Shaping a minibinder against a DinB-like protein

A tryptophan projects from one of the target's helices, beside a loop carrying a phenylalanine, two prolines and an isoleucine. This patch belongs to a DinB-like domain-containing protein from Paenibacillaceae, and an 87-residue minibinder is modelled against it. All structures and binding outcomes here are computed predictions, and none comes from an experiment.

Target: MSHVQIIEFYKKELSGYSLEQLRFISKPGVWSLGQMYDHLIEETHYYLDQVEKCASANKAIRQGKTEVGEEWFESRSFPPIKMKGPGMPNNPENIADLMCGLNQVLERMSEWDKKIGSINPLYKEIHDGFGWLNAQEWFDLAGMHFRHHIHQKAELEQMLKNE

Starting binder: QRIYSPEEIEEEIEKFPKADDSLEAAFESGSSSGSSIYDYPFDLSKFSAKTLQVVVRELYANFQSTDDPEDKAKLQKQMNKILNKLE

The predicted pose of the binder on its target:
């Protein structure tokens, strides 16, 4: 499934939830589906901002990925656990904000997909864990991130059924 | 295939080397959900021992923080699967 196809899947699935389902938090420390969607939208804009910085760069960077960067990009996946990070995603007040956010992400992803192959692969931005990433690698990170959350989405949906 | 008790899992974790800064930073990608990985079909051969050791540590922290017996069983099963791969 391409990066755009996985995001379109999330968008289609979003229309099948009620606001109550999207906002449901089953227990402390567990996100709602709405928070998961908000997180995905925000992180994708961050990754695409780095793609844009790579596209606007004018200095070649010869350094590459860290050991963990090489490992996780080779597998095209994050490991099976998402770390408890700082920050808490917004629990949305309405479905339309998430739908609008996904549409904006889709538009940006589709436009960069057309241009990514023309960006000099030596134009890079630093990632604290993965090292120096070029535009294609930052773009691929968005797809990896959406694929990673498929399992969390399934578990959160199961928690809706358990009430 | 060895079956690790919670006490044996803790003993194995204490043997793990400290993760380096780049590995720690990679895991700080900003998500909070212990439940999202309880029964995840995952190809362990794609990841290094260093990465899998951090995963076991995080699963164990979730195991200690959850009271639901079904969740605890799923977490213990996942940790056992990983520890056997690391062996």
């Amino acid at each position: 499934m391409s990066h755009v196809q996985i995001i379109e899947f999330y968008k289609k699935e979003l229309s099948g939830y009620s606001l109550e389902q999207l906002r449901f938090i089953s227990k402390p420390g567990v996100w709602s589906l709405g928070q998961m969607y908000d997180h995905l939208i925000e992180e994708t804009h961050y990754y695409l901002d780095q793609v844009e910085k790579c596209a606007s760069a004018n200095k070649a960077i010869r350094q590459g990925k860290t050991e963990v960067g090489e490992e996780w990009f080779e597998s095209r996946s994050f490991p099976p656990i998402k770390m408890k990070g700082p920050g808490m995603p917004n629990n949305p007040e309405n479905i339309a904000d998430l739908m609008c956010g996904l549409n904006q992400v889709l538009e940006r992803m589709s436009e960069w997909d057309k241009k990514i192959g023309s960006i000099n692969p030596l134009y890079k931005e630093i990632h604290d864990g993965f090292g120096w990433l070029n535009a294609q690698e930052w773009f691929d990170l968005a797809g990896m991130h959406f694929r990673h959350h498929i399992h969390q989405k399934a578990e959160l949906e199961q928690m809706l059924k358990n009430e | 295939q060895r079956i690790y008790s919670p006490e044996e899992i803790e003993e194995e974790i204490e043997k793990f080397p400290k993760a380096d800064d780049s590995l720690e930073a990679a895991f700080e990608s900003g998500s909070s959900s212990g439940s999202s990985i309880y029964d995840y079909p995952f190809d362990l051969s794609k990841f290094s021992a260093k990465t899998l050791q951090v995963v076991v540590r995080e699963l164990y922290a979730n195991f200690q923080s959850t009271d639901d017996p079904e969740d605890k069983a799923k977490l213990q099963k996942q940790m056992n699967k990983i520890l056997n791969k690391l062996e």

That tryptophan is the target's Trp72. Each mutant carries one replacement in the binder and is compared with the parent sequence, meaning the best design so far.

1. What does Ser22Glu do to a second-helix position that rests on the target's Thr66? It is predicted to be neutral, and the parent sequence stays. Glutamate keeps that contact and reaches the target's Gly129, but forms no salt bridge that might reward its charge.

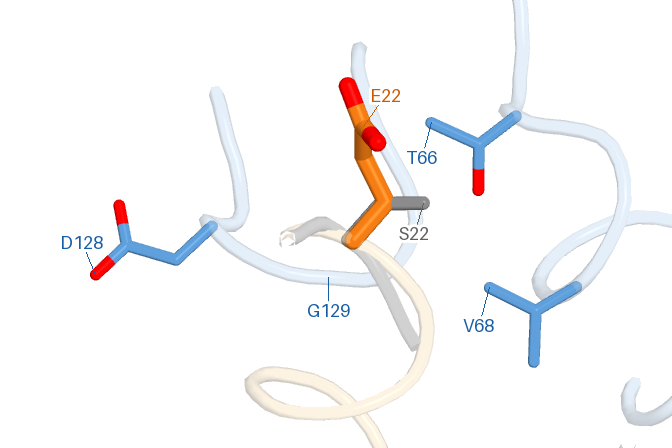
Ser22Glu near the target's Thr66 and Gly129, with the old side chain gray, the new one orange and target residues blue. Dashes in these pictures mark polar contacts in a single prediction; the text counts only contacts that most of the models share.

2. Leu59, in the third helix, only grazes the target's Ile81, so what follows from Leu59Arg? The mutant is far less likely to bind, by the model, and is dropped. Arginine hydrogen-bonds to the backbone of the target's Pro80, but the binder shifts, and its second helix loses contacts with the target's Thr66, Val68 and Asp128. The new contacts apparently cannot repay that displacement.

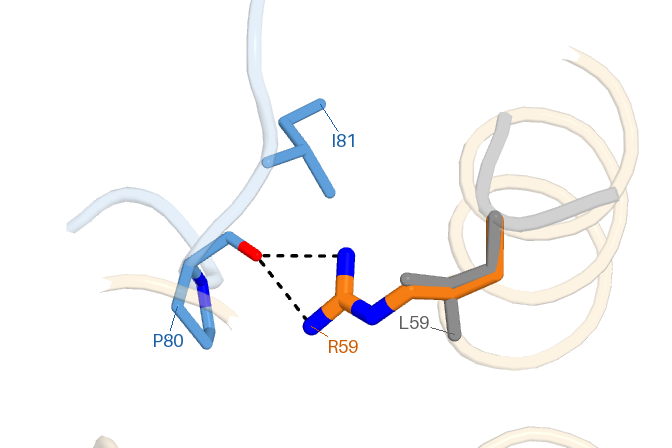
Leu59Arg beside the target's Pro80 and Ile81.

3. Does Lys46Arg matter, in a loop that leans on the target's Ser75? The prediction is essentially unchanged, so lysine stays. Arginine makes the same contact, suggesting that either long, positive side chain serves.

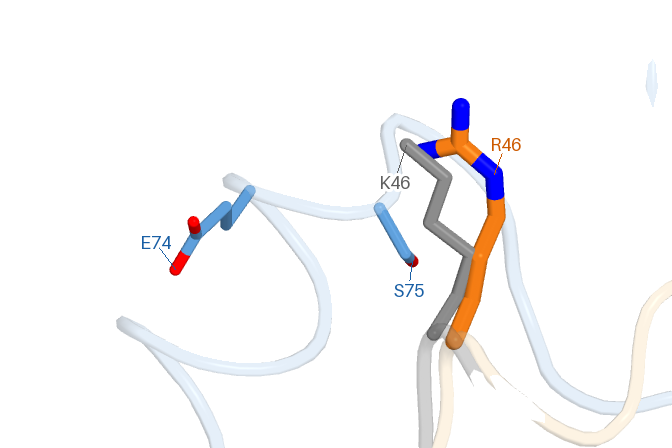
Lys46Arg near the target's Glu74 and Ser75.

4. Can Ser29Asp have an effect, when this second-helix serine makes no steady target contact? It is predicted to be deleterious and is discarded. Aspartate finds no steady partner either, while the binder's Phe47 loses the target's Ser77 and Phe78, and the binder's Thr51 loses its hydrogen bond to the target's Trp72. The effect seems indirect, and its cause is unclear.

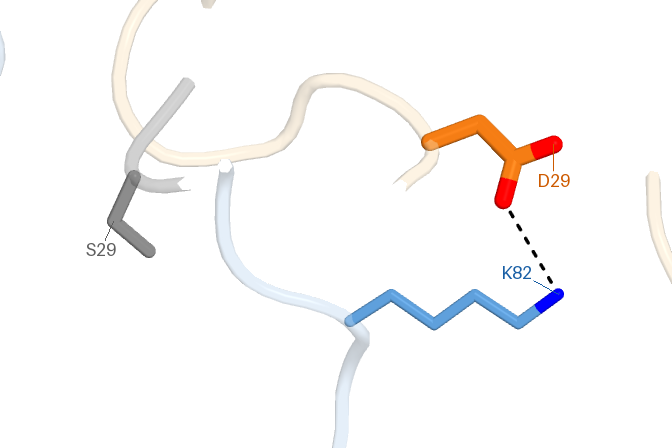
Ser29Asp with the target's Lys82.

5. Lys50, in the third helix, forms a salt bridge with the target's Glu67; how does Lys50Arg compare? By the model, binding is about as likely as before, and lysine is retained. Arginine bridges to both Glu67 and Glu71 of the target and hydrogen-bonds to the Glu67 backbone. Perhaps competition from water makes these extra bonds worth little.

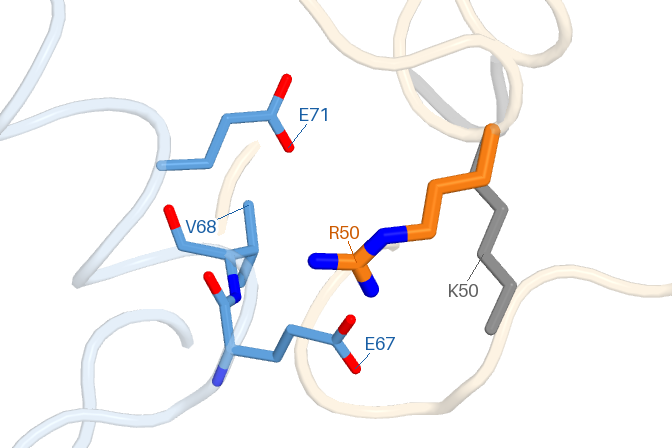
Lys50Arg with the target's Glu67 and Glu71.

6. What happens with Leu23Glu, where the second helix sits against the target's Val68? This replacement is predicted to be strongly deleterious and is rejected. The model cannot place the binder with confidence, so no new contacts can be read. Plausibly, a charge is costly against this nonpolar neighbor.

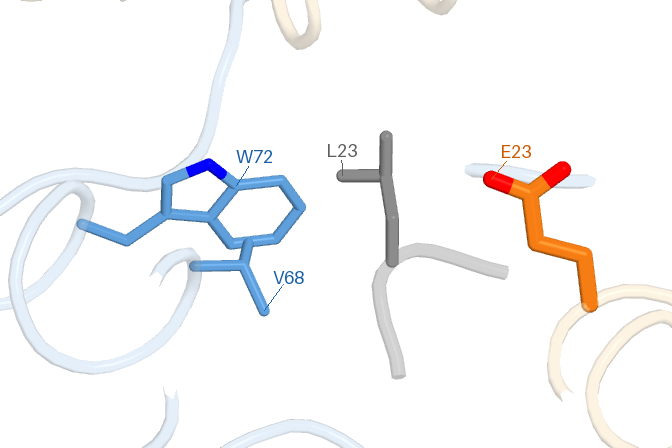
Leu23Glu with the target's Val68 and Trp72.

7. The loop residue Phe47 lies against the target's Trp72, Ser77, Phe78 and Pro79, so what does Phe47Tyr bring? The predicted effect is neutral, leaving the parent sequence in place. Tyrosine keeps the target's Trp72 and Pro79, touches Ser75 and hydrogen-bonds to Ser77, but leaves Phe78. Polar gains may just offset altered packing.

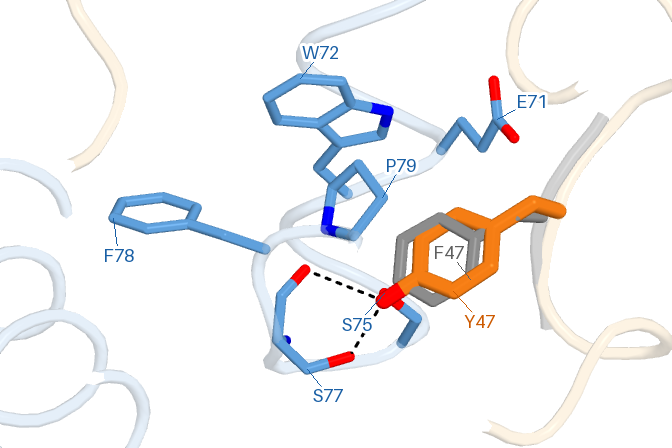
Phe47Tyr among the target's Trp72, Ser75, Ser77, Phe78 and Pro79.

8. How does Leu23Phe fare at the leucine that touches the target's Val68? The model makes this mutant less likely to bind, and leucine stays. The ring keeps that contact and extends to the target's Glu67. Taken with the glutamate mutant, this suggests that shape matters here as well as nonpolar character.

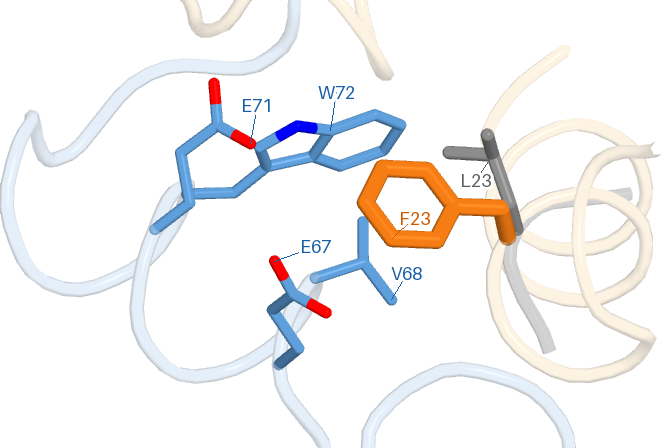
Leu23Phe beside the target's Glu67 and Val68.

9. Ala26, in the second helix, nestles among the target's Val68, Trp72, Gly129 and Phe130; what comes of Ala26Ile? A deleterious effect is predicted, so alanine remains. Isoleucine keeps all those neighbors and adds the target's Met83, yet its branched bulk probably crowds a space that a methyl group already fills.

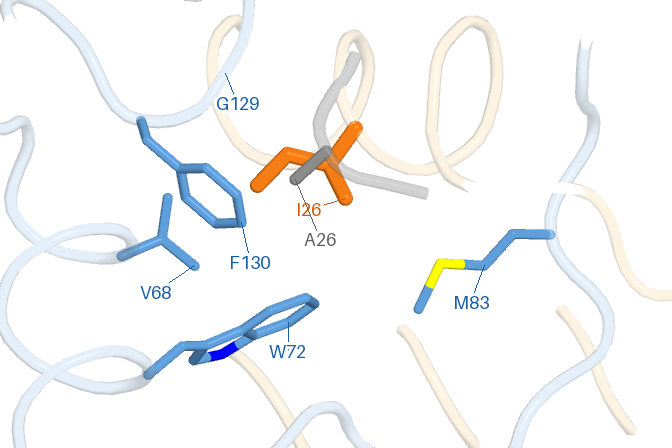
Ala26Ile among the target's Val68, Trp72, Met83, Gly129 and Phe130.

10. Next door, Phe27 spans the target's Trp72, Pro79 and Ile81, so where does Phe27Leu lead? To a mutant less likely to bind, by the model, which is set aside. Leucine still meets the target's Trp72 and Ile81 but misses Pro79. The broad ring seems to cover this patch more fully.

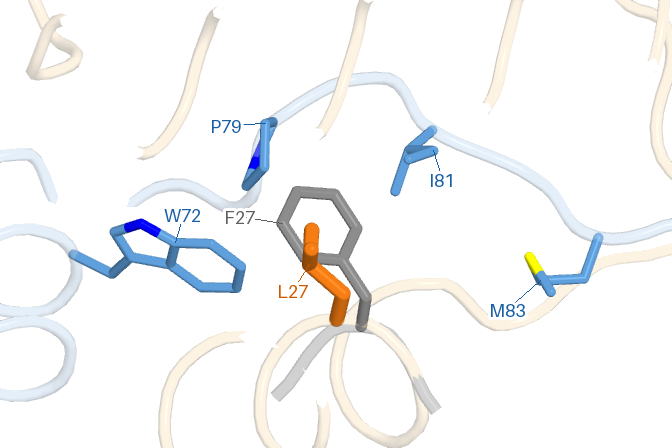
Phe27Leu with the target's Trp72, Pro79 and Ile81.

11. What about Ser32Gly, which removes a loop side chain lying on the target's Trp31? It is predicted to be beneficial, and this mutant becomes the parent sequence. Glycine merely brushes the target's His149, so contacts do not explain the gain. Its backbone freedom may let the loop settle more comfortably.

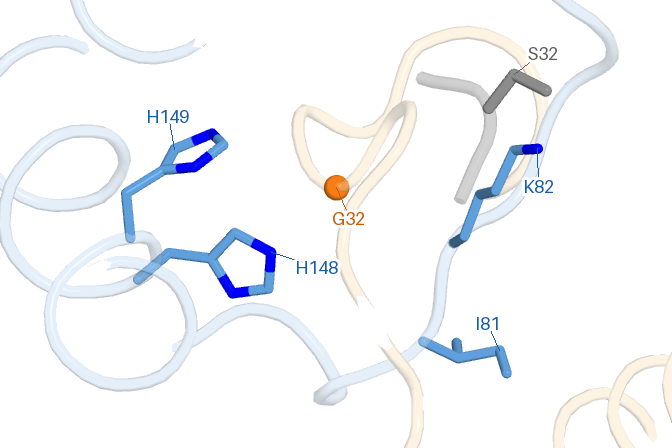
Ser32Gly near the target's His148 and His149.

12. With Gly32 in the binder, and Phe47 still on the target's Trp72, Ser77, Phe78 and Pro79, what does Phe47Tyr do? Here it is predicted to be deleterious, and phenylalanine stays. Tyrosine hydrogen-bonds to the target's Ser77 and Phe78 backbone, but no longer packs on Ser77, and the binder's Thr51 loses the target's Pro79. In both backgrounds the hydroxyl seems to trade packing for hydrogen bonds, at best evenly.

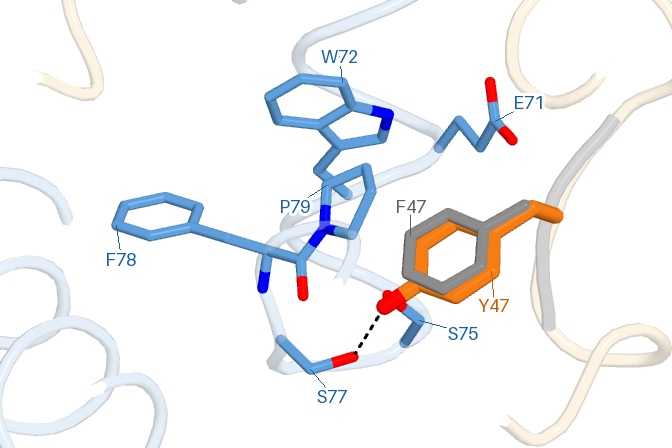
Phe47Tyr with the target's Trp72, Ser77, Phe78 and Pro79.

13. The loop residue Ser33 now touches the target's Trp31; what is the effect of Ser33Tyr? Predicted binding hardly moves, and serine is kept. Tyrosine leaves that tryptophan for the target's Ile81, Lys82, His148, His149 and Gln152, with hydrogen bonds to His148 and Gln152. Ordering a flexible loop may cost what these contacts earn.

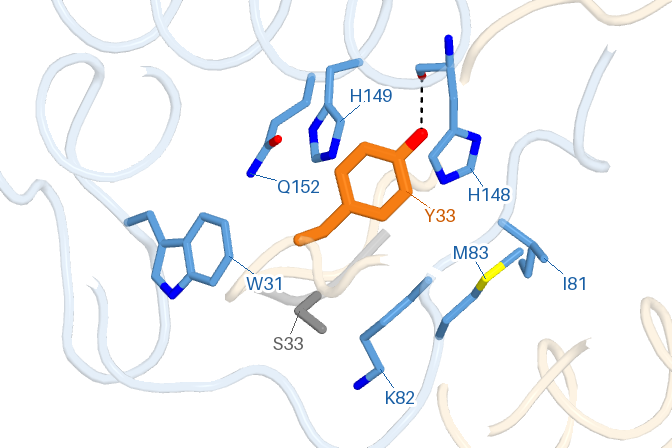
Ser33Tyr among the target's Trp31, Ile81, Lys82, His148, His149 and Gln152.

14. How does Phe42Met play out in a loop covering the target's Pro79 and Pro80? It is neutral in the prediction and is not adopted. Methionine holds only the target's Pro80, which suggests that a nonpolar contact is enough here, with or without a ring.

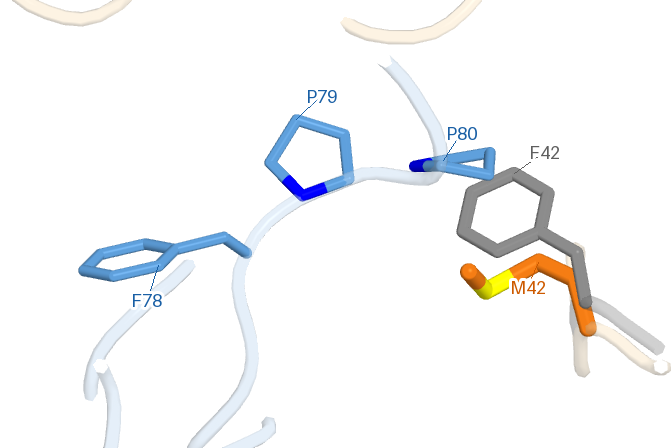
Phe42Met beside the target's Pro79 and Pro80.

15. Gly30, at the end of the second helix, has no steady target contact, so what does Gly30Val change? The mutant is more likely to bind, by the model, and takes over as the parent sequence. Valine packs against the target's Trp72 and Phe78, and the binder's Ser31 gains the target's Met83. The added side chain probably fills a vacant space beside the aromatic rings.

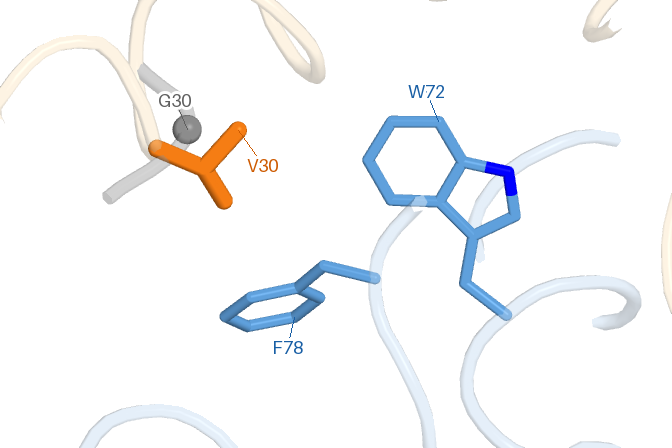
Gly30Val with the target's Trp72 and Phe78.

16. Phe27 now contacts the target's Trp72, Pro79, Ile81 and Met83; what results from Phe27Val? The replacement is predicted to be deleterious, so the ring stays. Valine reaches only the target's Trp72 and Ile81, and the binder's Val30 loses its contact with that tryptophan. Like leucine, valine appears too small to span the patch.

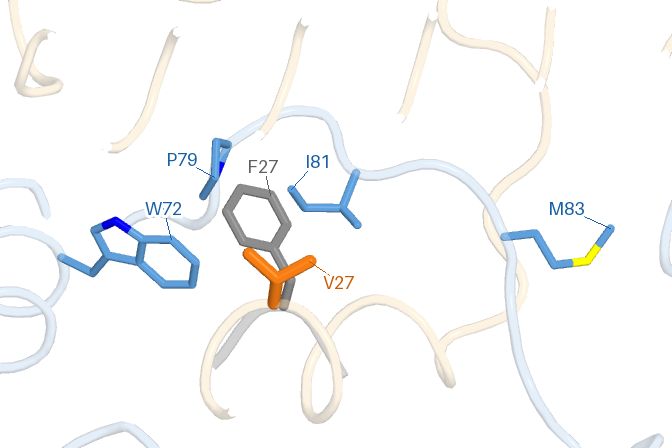
Phe27Val with the target's Trp72, Pro79, Ile81 and Met83.

The best design overall is Ser32Gly+Gly30Val. By the model, it is far more likely to bind than the starting binder, and its interface is predicted with confidence.

Final binder: QRIYSPEEIEEEIEKFPKADDSLEAAFESVSGSGSSIYDYPFDLSKFSAKTLQVVVRELYANFQSTDDPEDKAKLQKQMNKILNKLE

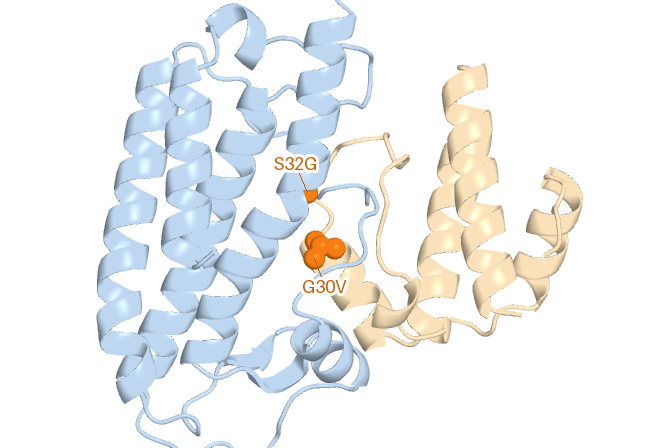
The whole final complex, with the target pale blue, the binder pale orange and side chains that differ from the start as orange spheres.

What does this target want from a binder? The predictions favor a closely fitted nonpolar surface around its Trp72, Val68 and Phe78-to-Ile81 loop. In the binder, that means leucine at 23, a small alanine at 26, phenylalanine at 27 and 47, and valine at 30. Glycine is favored at loop position 32, while position 42 accepts phenylalanine or methionine.

Around this core, the binder's Ser48 and Thr51 hydrogen-bond to the target's Glu71, and its Asp71 pairs with the target's Lys27, though none of the three is varied here. Lysine and arginine serve equally at binder positions 46 and 50.

The predictions argue most strongly against glutamate at binder position 23 and arginine at 59. They also disfavor phenylalanine at 23, isoleucine at 26, smaller aliphatic residues at 27, aspartate at 29 and, alongside Gly32, tyrosine at 47. Extra contacts alone do not reliably improve predicted binding; fit around the tryptophan appears to count for more.